Nanobody substitutions against an Mrr-like N-terminal domain

This site asks a binder to cover nonpolar side chains, including leucine, isoleucine and phenylalanine, while accommodating the acidic and basic residues around them. Burying the former is generally favorable, whereas burying a charge without a partner is costly. The site spans helices and loops of the restriction system protein Mrr-like N-terminal domain-containing protein from Poribacteria bacterium.

Target sequence, possibly one domain of the protein: MSITGKKELEKPILEILADGKEWERMALVVELASRLSLTDAELSEGLGGRHAETISKSKLYRYANRAMEDLQVDGFIENPEHGIWRIKT

Starting nanobody: QVQLVESGGGLVQAGGSLRLSCAASGFTLSTHPVHWYRQAPGKEREWVAAINNRGSATHYADSVKGRFTISRDNAKNTVYLQMNSLKPEDTAVYYCNVRGLDRYGIPVAYWGQGTQVTVSA

Folding the sequences together gives this model.
Amino acid sequence: MSITGKKELEKPILEILADGKEWERMALVVELASRLSLTDAELSEGLGGRHAETISKSKLYRYANRAMEDLQVDGFIENPEHGIWRIKT
Amino acid sequence: QVQLVESGGGLVQAGGSLRLSCAASGFTLSTHPVHWYRQAPGKEREWVAAINNRGSATHYADSVKGRFTISRDNAKNTVYLQMNSLKPEDTAVYYCNVRGLDRYGIPVAYWGQGTQVTVSA
């Protein structure tokens, strides 16, 4: 499955967080990759056609962070501690 | 005491419509996102829809997108789920849910008692 932007990540991120538990950012991104059945090649795609040698440089990570920011601004999720995310309480 | 009360469920034929309501007391819904969940017999509870505190953004599970609409009336402290083009697979008990903090600041989920929706073929 190819990722084309942050918009397609908002629903699966919200589905992951719907259990009401706190999620560490990288754990959330790894779970997202699993649910989207991303290949190693897709996980190695960076923004602008660059190779991503780590997940933190991947398109997935960058778009997931932007999607989480939008969900937070819209009032669906919150960041109670650095790097920790949950449904807004 | 926080209380959420769902209503509007019933028996309806496939292709029909129902409008569910979630009315809150002891809690102001306008400061929180509200979620609808459903649970069919023998299945895990599944997330259906969400609306943010202002009503400006909504999200839906794929199985209901295009058929269900979540909305809120903050003046009435009530959230709605308009369900159109109902299918037998939509048969479930529907719950509204809000997550907040208890008096000690500990996260807690508030649930209503649920309202039964039954869709006949």

All structures and outcomes here are computed, and none is measured. Numbering is sequential along each chain and follows no antibody scheme.

In the starting model, binder Pro33, Ala50, Asn52, Ala57 and His59 gather around target Phe76. From the binder's framework, Trp47 lies against target Leu14, Glu15 and Ala18, and Asp62 forms a salt bridge with target Lys11. Binder Tyr37 and Arg99 hydrogen-bond to the backbone of target Ala18. Each candidate is made from, and compared with, the incumbent, the best design so far.

1. His59→Phe in CDR2 with Pro107→Gly in CDR3 is predicted to impair binding. In the incumbent, His59 rests against target Glu10, Leu14, Leu71 and Phe76, while Pro107 grazes target Arg86. The candidate has no reliable placement, so its contacts are unknown. Losing the polar ring nitrogens or loosening CDR3 could be responsible.

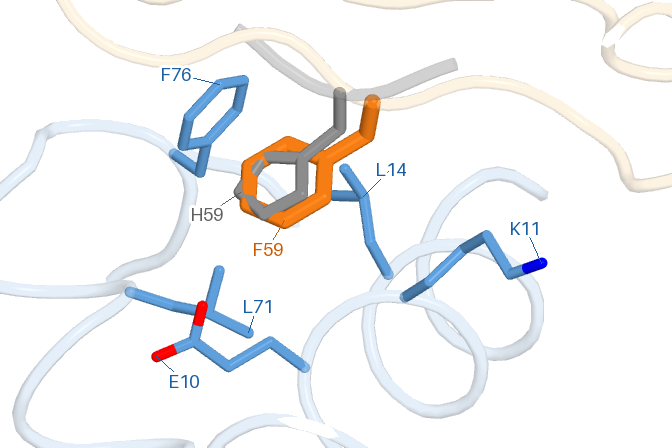
His59→Phe, with the old side chain in gray, the new one in orange, and target Glu10, Leu14, Leu71 and Phe76 in blue. Here and below, any dashes link polar atoms that lie close in one sampled model; some don't hold up in repeat predictions, and the text doesn't count them.

2. His59→Tyr with Pro107→Trp is also predicted to impair binding. No dependable pose emerges. Tyrosine can still hydrogen-bond, but it may be too long for the space beside target Glu10 and Phe76, and tryptophan adds considerable bulk near target Arg86.

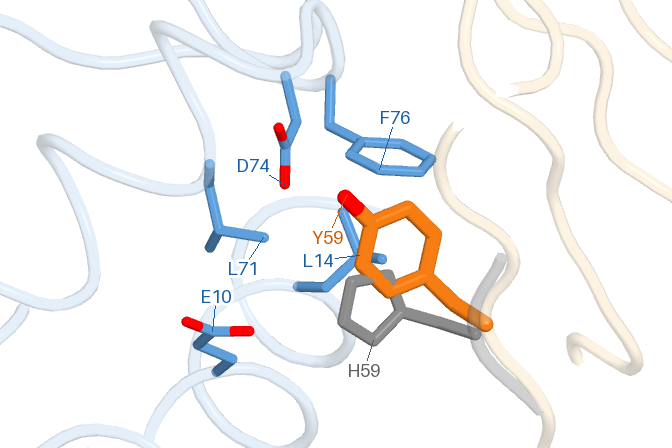
His59→Tyr laid onto the incumbent's pose, beside target Glu10, Leu14, Asp74 and Phe76.

3. Pairing His32→Leu in CDR1 with Ala57→Trp in CDR2 is predicted to impair binding. His32 ordinarily meets target Thr89, and Ala57 sits against target Asp74 and Phe76. An indole in place of that methyl group could crowd the interface, though the new geometry is uncertain and neither substitution is isolated.

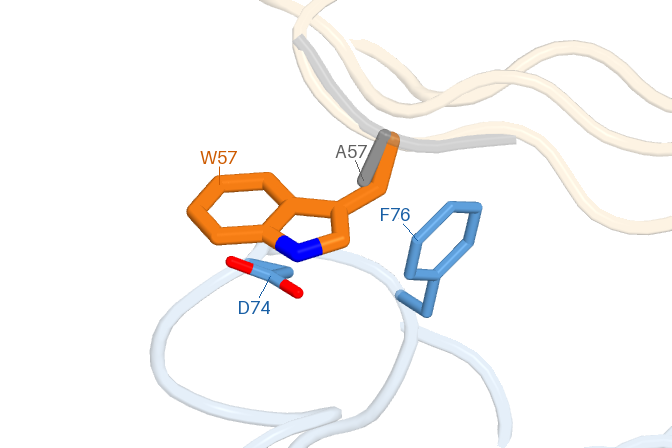
Ala57→Trp overlaid on the incumbent's pose, with target Asp74 and Phe76.

4. The candidate carrying Pro33→Glu in CDR1 and Pro107→Phe is predicted to impair binding. Pro33 contacts target Phe76 and Lys88. Glutamate could in principle pair with the lysine, but there is no trustworthy pose to support this. A charge beside the aromatic ring, or the loss of proline's rigidity in either loop, may be costly.

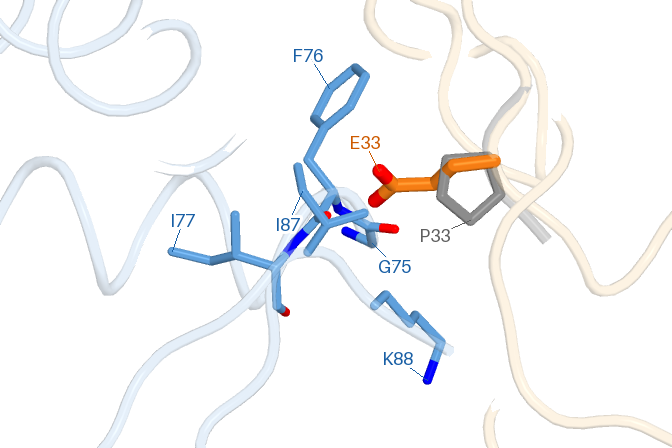
Pro33→Glu placed on the incumbent's pose, near target Phe76, Ile87 and Lys88.

5. On its own, Pro107→His is predicted to impair binding. The proline only brushes target Arg86, yet with histidine the complex cannot be placed with confidence. So light a contact hardly explains the result, which suggests that proline's restricted backbone helps shape CDR3.

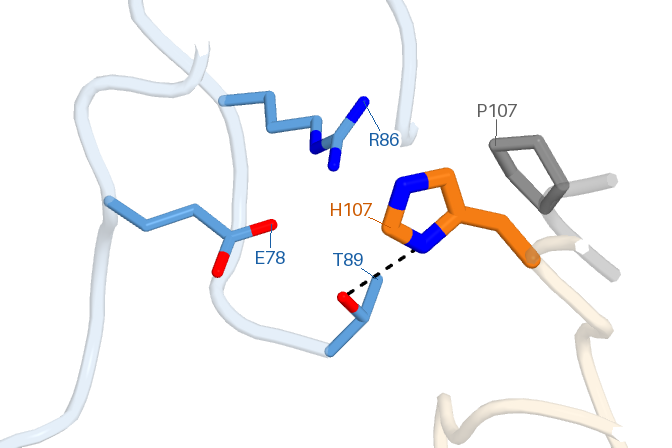
Pro107→His with target Glu78, Arg86 and Thr89.

6. Together, His35→Asp in CDR1 and Leu101→Val in CDR3 are predicted to impair binding. The original residues make marginal contact with target Ile87 and Thr89, respectively, and the new contacts are unresolved. Both side chains become shorter, and aspartate may bring an unpaired charge next to a nonpolar surface.

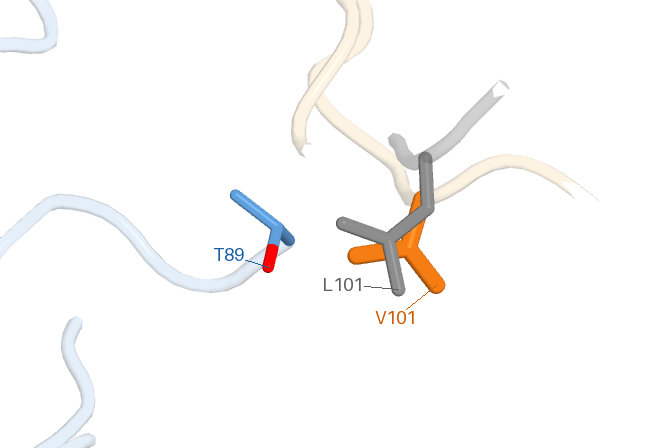
Leu101→Val superimposed on the incumbent's pose, beside target Thr89.

7. Gly100→Asp in CDR3 is predicted to improve binding. Aspartate skims target Thr89 just as glycine does, but the neighboring binder Leu101 now settles against that threonine. The benefit may be indirect, with the loss of a flexible glycine steadying the loop. This candidate becomes the incumbent.

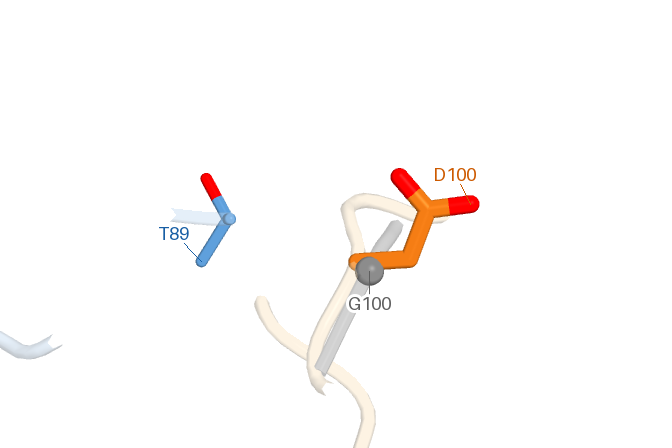
Gly100→Asp next to target Thr89.

8. Arg99→Val and Pro107→His, both in CDR3, are predicted to impair binding severely. Arg99 hydrogen-bonds to the backbone of target Ala18 and lies along target Gly20 and Ile87, and the candidate has no credible pose. Valine cannot make that bond, but the histidine is unfavorable alone in candidate 5, so the loss cannot be assigned to valine.

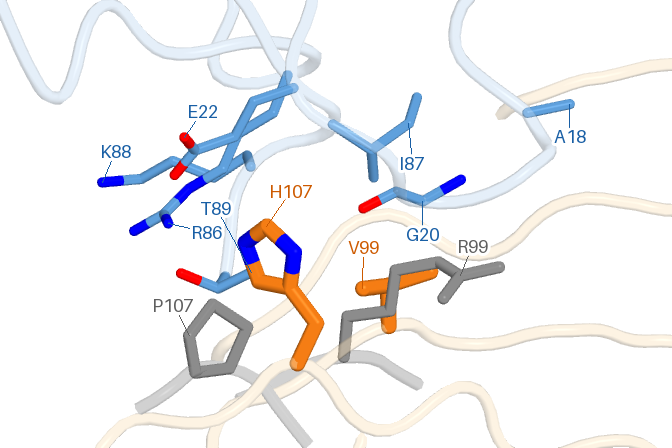
Arg99→Val and Pro107→His among target Ala18, Gly20, Arg86 and Ile87.

9. Combining Arg54→Asp in CDR2 with Pro107→His is predicted to impair binding greatly. Arg54 has no persistent target contact to lose, and the candidate's placement is uncertain. Replacing the proline near target Arg86 is again a plausible cause, leaving the aspartate's effect unknown.

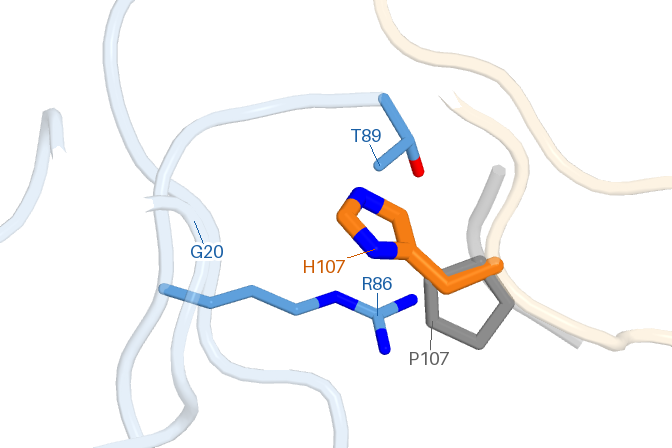
Pro107→His beside target Gly20, Arg86 and Thr89.

10. Ala50→Ser in CDR2 with Arg99→Val is predicted to impair binding. Serine keeps the contact with target Phe76, and valine still meets target Gly20 and Ile87 but gives up the hydrogen bond to target Ala18. Binder Trp47 also leaves that alanine, while binder Pro33 and Pro107 gain packing against target Phe76 and Arg86, respectively. The cost could come from the lost contacts or from a hydroxyl pressed against the aromatic ring.

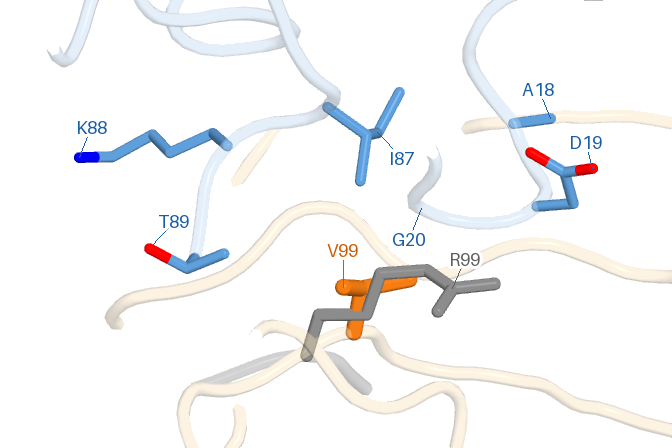
Arg99→Val with target Ala18, Gly20, Ile87 and Thr89.

11. His32→Ile with Asn52→Ala in CDR2 is predicted to impair binding sharply. His32 contacts target Thr89, while Asn52 touches target Phe76 and hydrogen-bonds to the backbone of target Asp74. Alanine lacks the amide for that bond, which may be why no reliable pose remains, although the isoleucine could contribute.

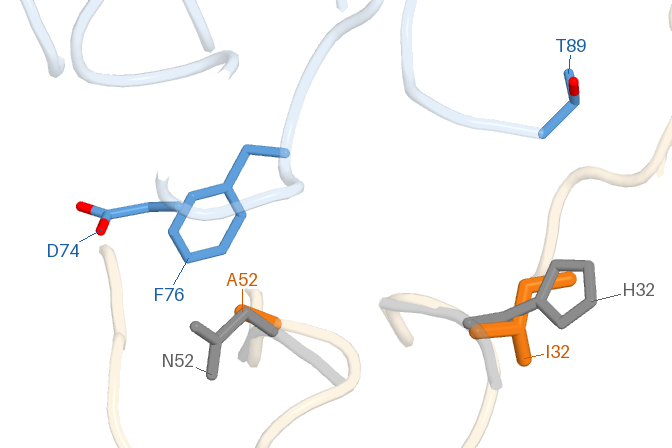
Asn52→Ala and His32→Ile laid onto the incumbent's pose, with target Asp74, Phe76 and Thr89.

12. The single substitution Leu101→Ile is predicted to impair binding. Either isomer rests against target Thr89, so the contacts do not explain the difference. Branching closer to the backbone may suit this loop less well.

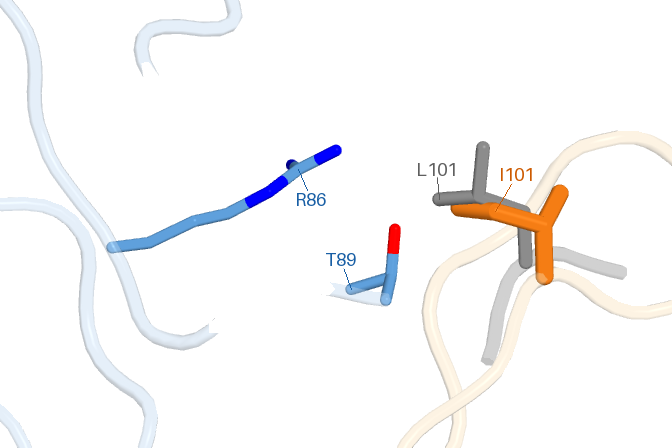
Leu101→Ile near target Arg86 and Thr89.

13. Pro107→His, now made alone on the Asp100 incumbent, is predicted to impair binding by a wide margin. Once more a faint contact with target Arg86 gives way to an undefined pose. This substitution could by itself account for the large losses in candidates 8 and 9.

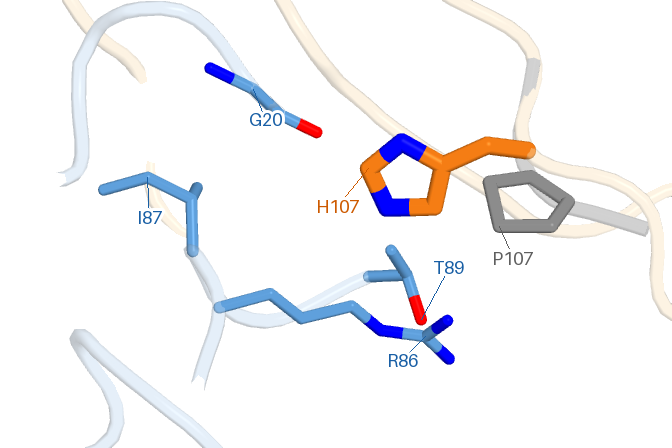
Pro107→His alongside target Gly20, Arg86, Ile87 and Thr89.

14. Introducing Pro33→Arg and Ala57→Glu is predicted to impair binding greatly. In the incumbent, Pro33 lies against target Lys88, and Ala57 against target Asp74 and Phe76. Each substitution would put a charge near a like charge, so repulsion is a reasonable inference, though no dependable pose confirms it.

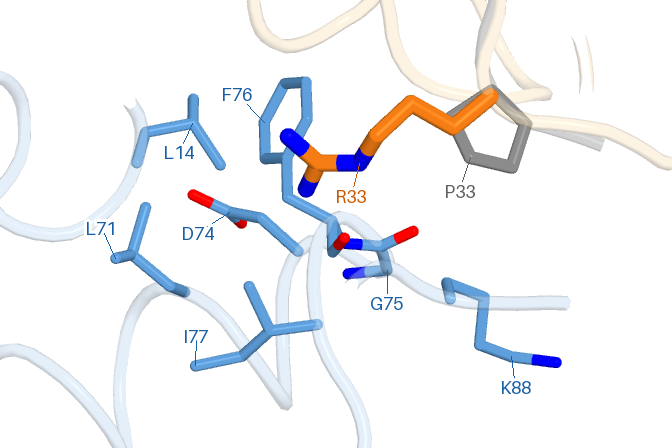
Pro33→Arg overlaid on the incumbent's pose, near target Asp74, Phe76 and Lys88.

15. By itself, Ile51→Phe in CDR2 is predicted to impair binding severely. Isoleucine scarcely reaches target Phe76, and the candidate cannot be positioned reliably. The larger ring may disturb the binder's own packing and displace its neighbors Ala50 and Asn52.

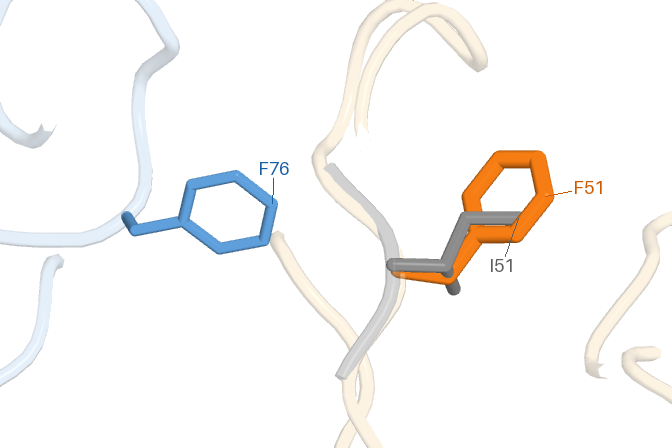
Ile51→Phe placed on the incumbent's pose, beside target Phe76.

16. Ala50→Trp with Leu101→Phe is predicted to impair binding heavily. The original side chains already reach target Phe76 and Thr89, respectively, so there may be little room for large rings. The new arrangement is too uncertain to show where any crowding occurs.

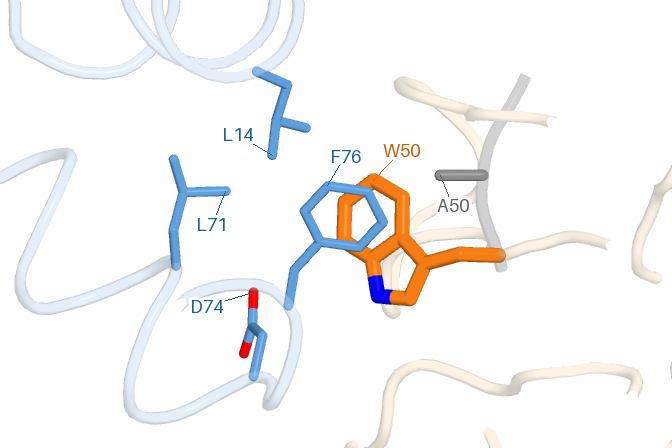
Ala50→Trp among target Leu14, Leu71, Asp74 and Phe76.

17. Within CDR1, His32→Tyr plus Pro33→Arg is predicted to impair binding sharply. The incumbent's residues meet target Thr89 and Lys88, whereas the candidate has no settled pose. As in candidate 14, arginine would approach a lysine. Since glutamate also fares poorly in candidate 4, losing proline may matter more than the sign of the charge, though position 33 is never changed alone.

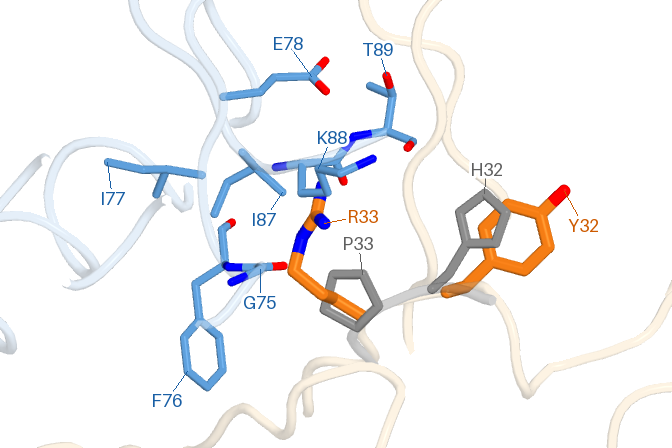
Pro33→Arg and His32→Tyr superimposed on the incumbent's pose, with target Phe76, Lys88 and Thr89.

18. Arg54→Asp with Arg99→Val is predicted to improve binding greatly. Position 54 still has no lasting target contact, and valine keeps target Gly20 and Ile87 while losing the bond to target Ala18. Elsewhere, binder Tyr37 moves its hydrogen bond from the backbone of target Ala18 to that of Leu14, and binder Trp47 leaves the alanine. Binder His35 shifts from target Ile87 to Leu14, and binder Pro33 gains target Phe76. The compact valine may let the interface reseat, but it also appears in candidate 10, so the gain seems to depend on adding Asp54, keeping Ala50, or both. Both substitutions join Asp100 in the new incumbent.

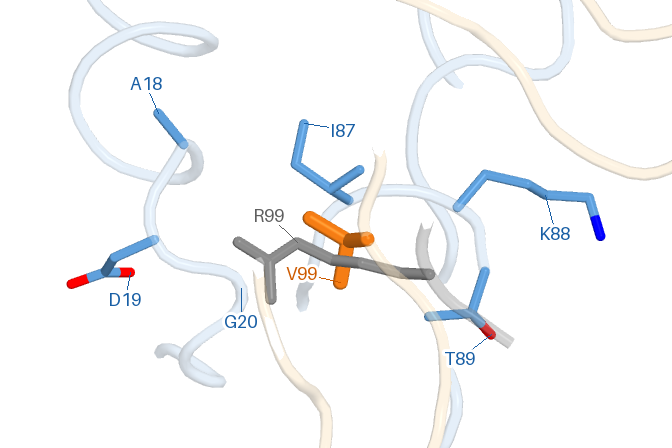
Arg99→Val beside target Ala18, Asp19, Gly20 and Ile87.

19. The pair His35→Phe and Asp100→Leu is predicted to improve binding. Where histidine contacts target Leu14, phenylalanine spans target Leu14, Phe76 and Ile87. Leucine at 100 only grazes target Thr89, as aspartate does, and binder His32 loses its contact with that threonine. Fuller coverage of the nonpolar patch is the likeliest explanation, although neither substitution is isolated. This candidate becomes the incumbent.

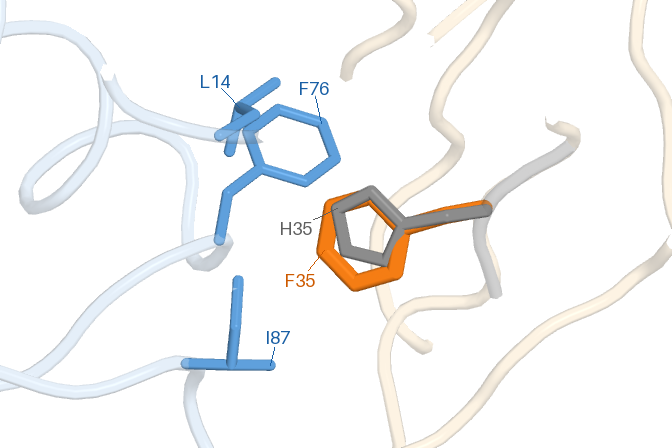
His35→Phe with target Leu14, Phe76 and Ile87.

Candidate 19 is the best design overall, with a confidently modelled interface and predicted binding far better than that of the start. It carries His35→Phe, Arg54→Asp, Arg99→Val and Gly100→Leu, the last by way of aspartate.

Final nanobody: QVQLVESGGGLVQAGGSLRLSCAASGFTLSTHPVFWYRQAPGKEREWVAAINNDGSATHYADSVKGRFTISRDNAKNTVYLQMNSLKPEDTAVYYCNVVLLDRYGIPVAYWGQGTQVTVSA

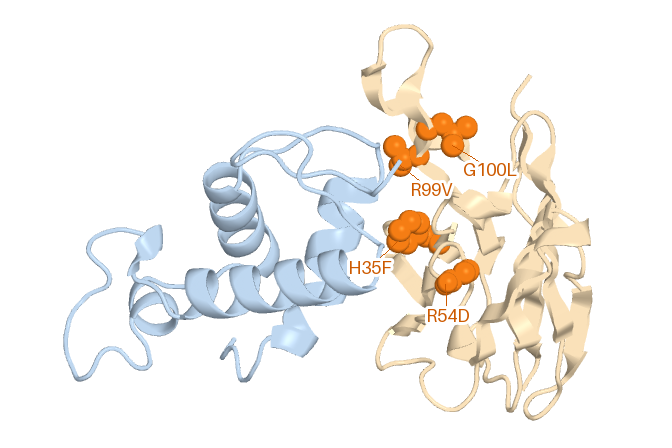
The final complex, with the target in pale blue, the binder in pale orange and the side chains that differ from the start as orange spheres.

The predictions favor a binder that covers target Leu14, Phe76 and Ile87 with closely fitting nonpolar groups: an aromatic ring at 35, a compact valine at 99 (in the company of Asp54), proline at 33 and alanines at 50 and 57. Polar groups border this center. In the final model, binder Tyr37 and Asn52 hydrogen-bond to the backbone of target Leu14 and Asp74, respectively, and binder His59 to target Glu10 and Asp74. The framework also takes part, with Trp47 lying along target Lys11, Leu14 and Glu15, and Glu46 forming a salt bridge to target Lys11. Binder Lys65 near target Lys7 remains a possible, untested source of repulsion.

In CDR3, the predictions favor proline at 107, which ends up against target Gly20 and Glu22, and leucine at 101 against target Thr89. Position 100 accepts aspartate or leucine, so it does not appear to need a charge. The clearest changes to avoid are Pro107→His, Ile51→Phe and Leu101→Ile, each unfavorable alone. Paired substitutions argue more tentatively against bulk at 50 or 57, charge at 33, 35 or 57, larger rings at 59 and removal of the Asn52 amide.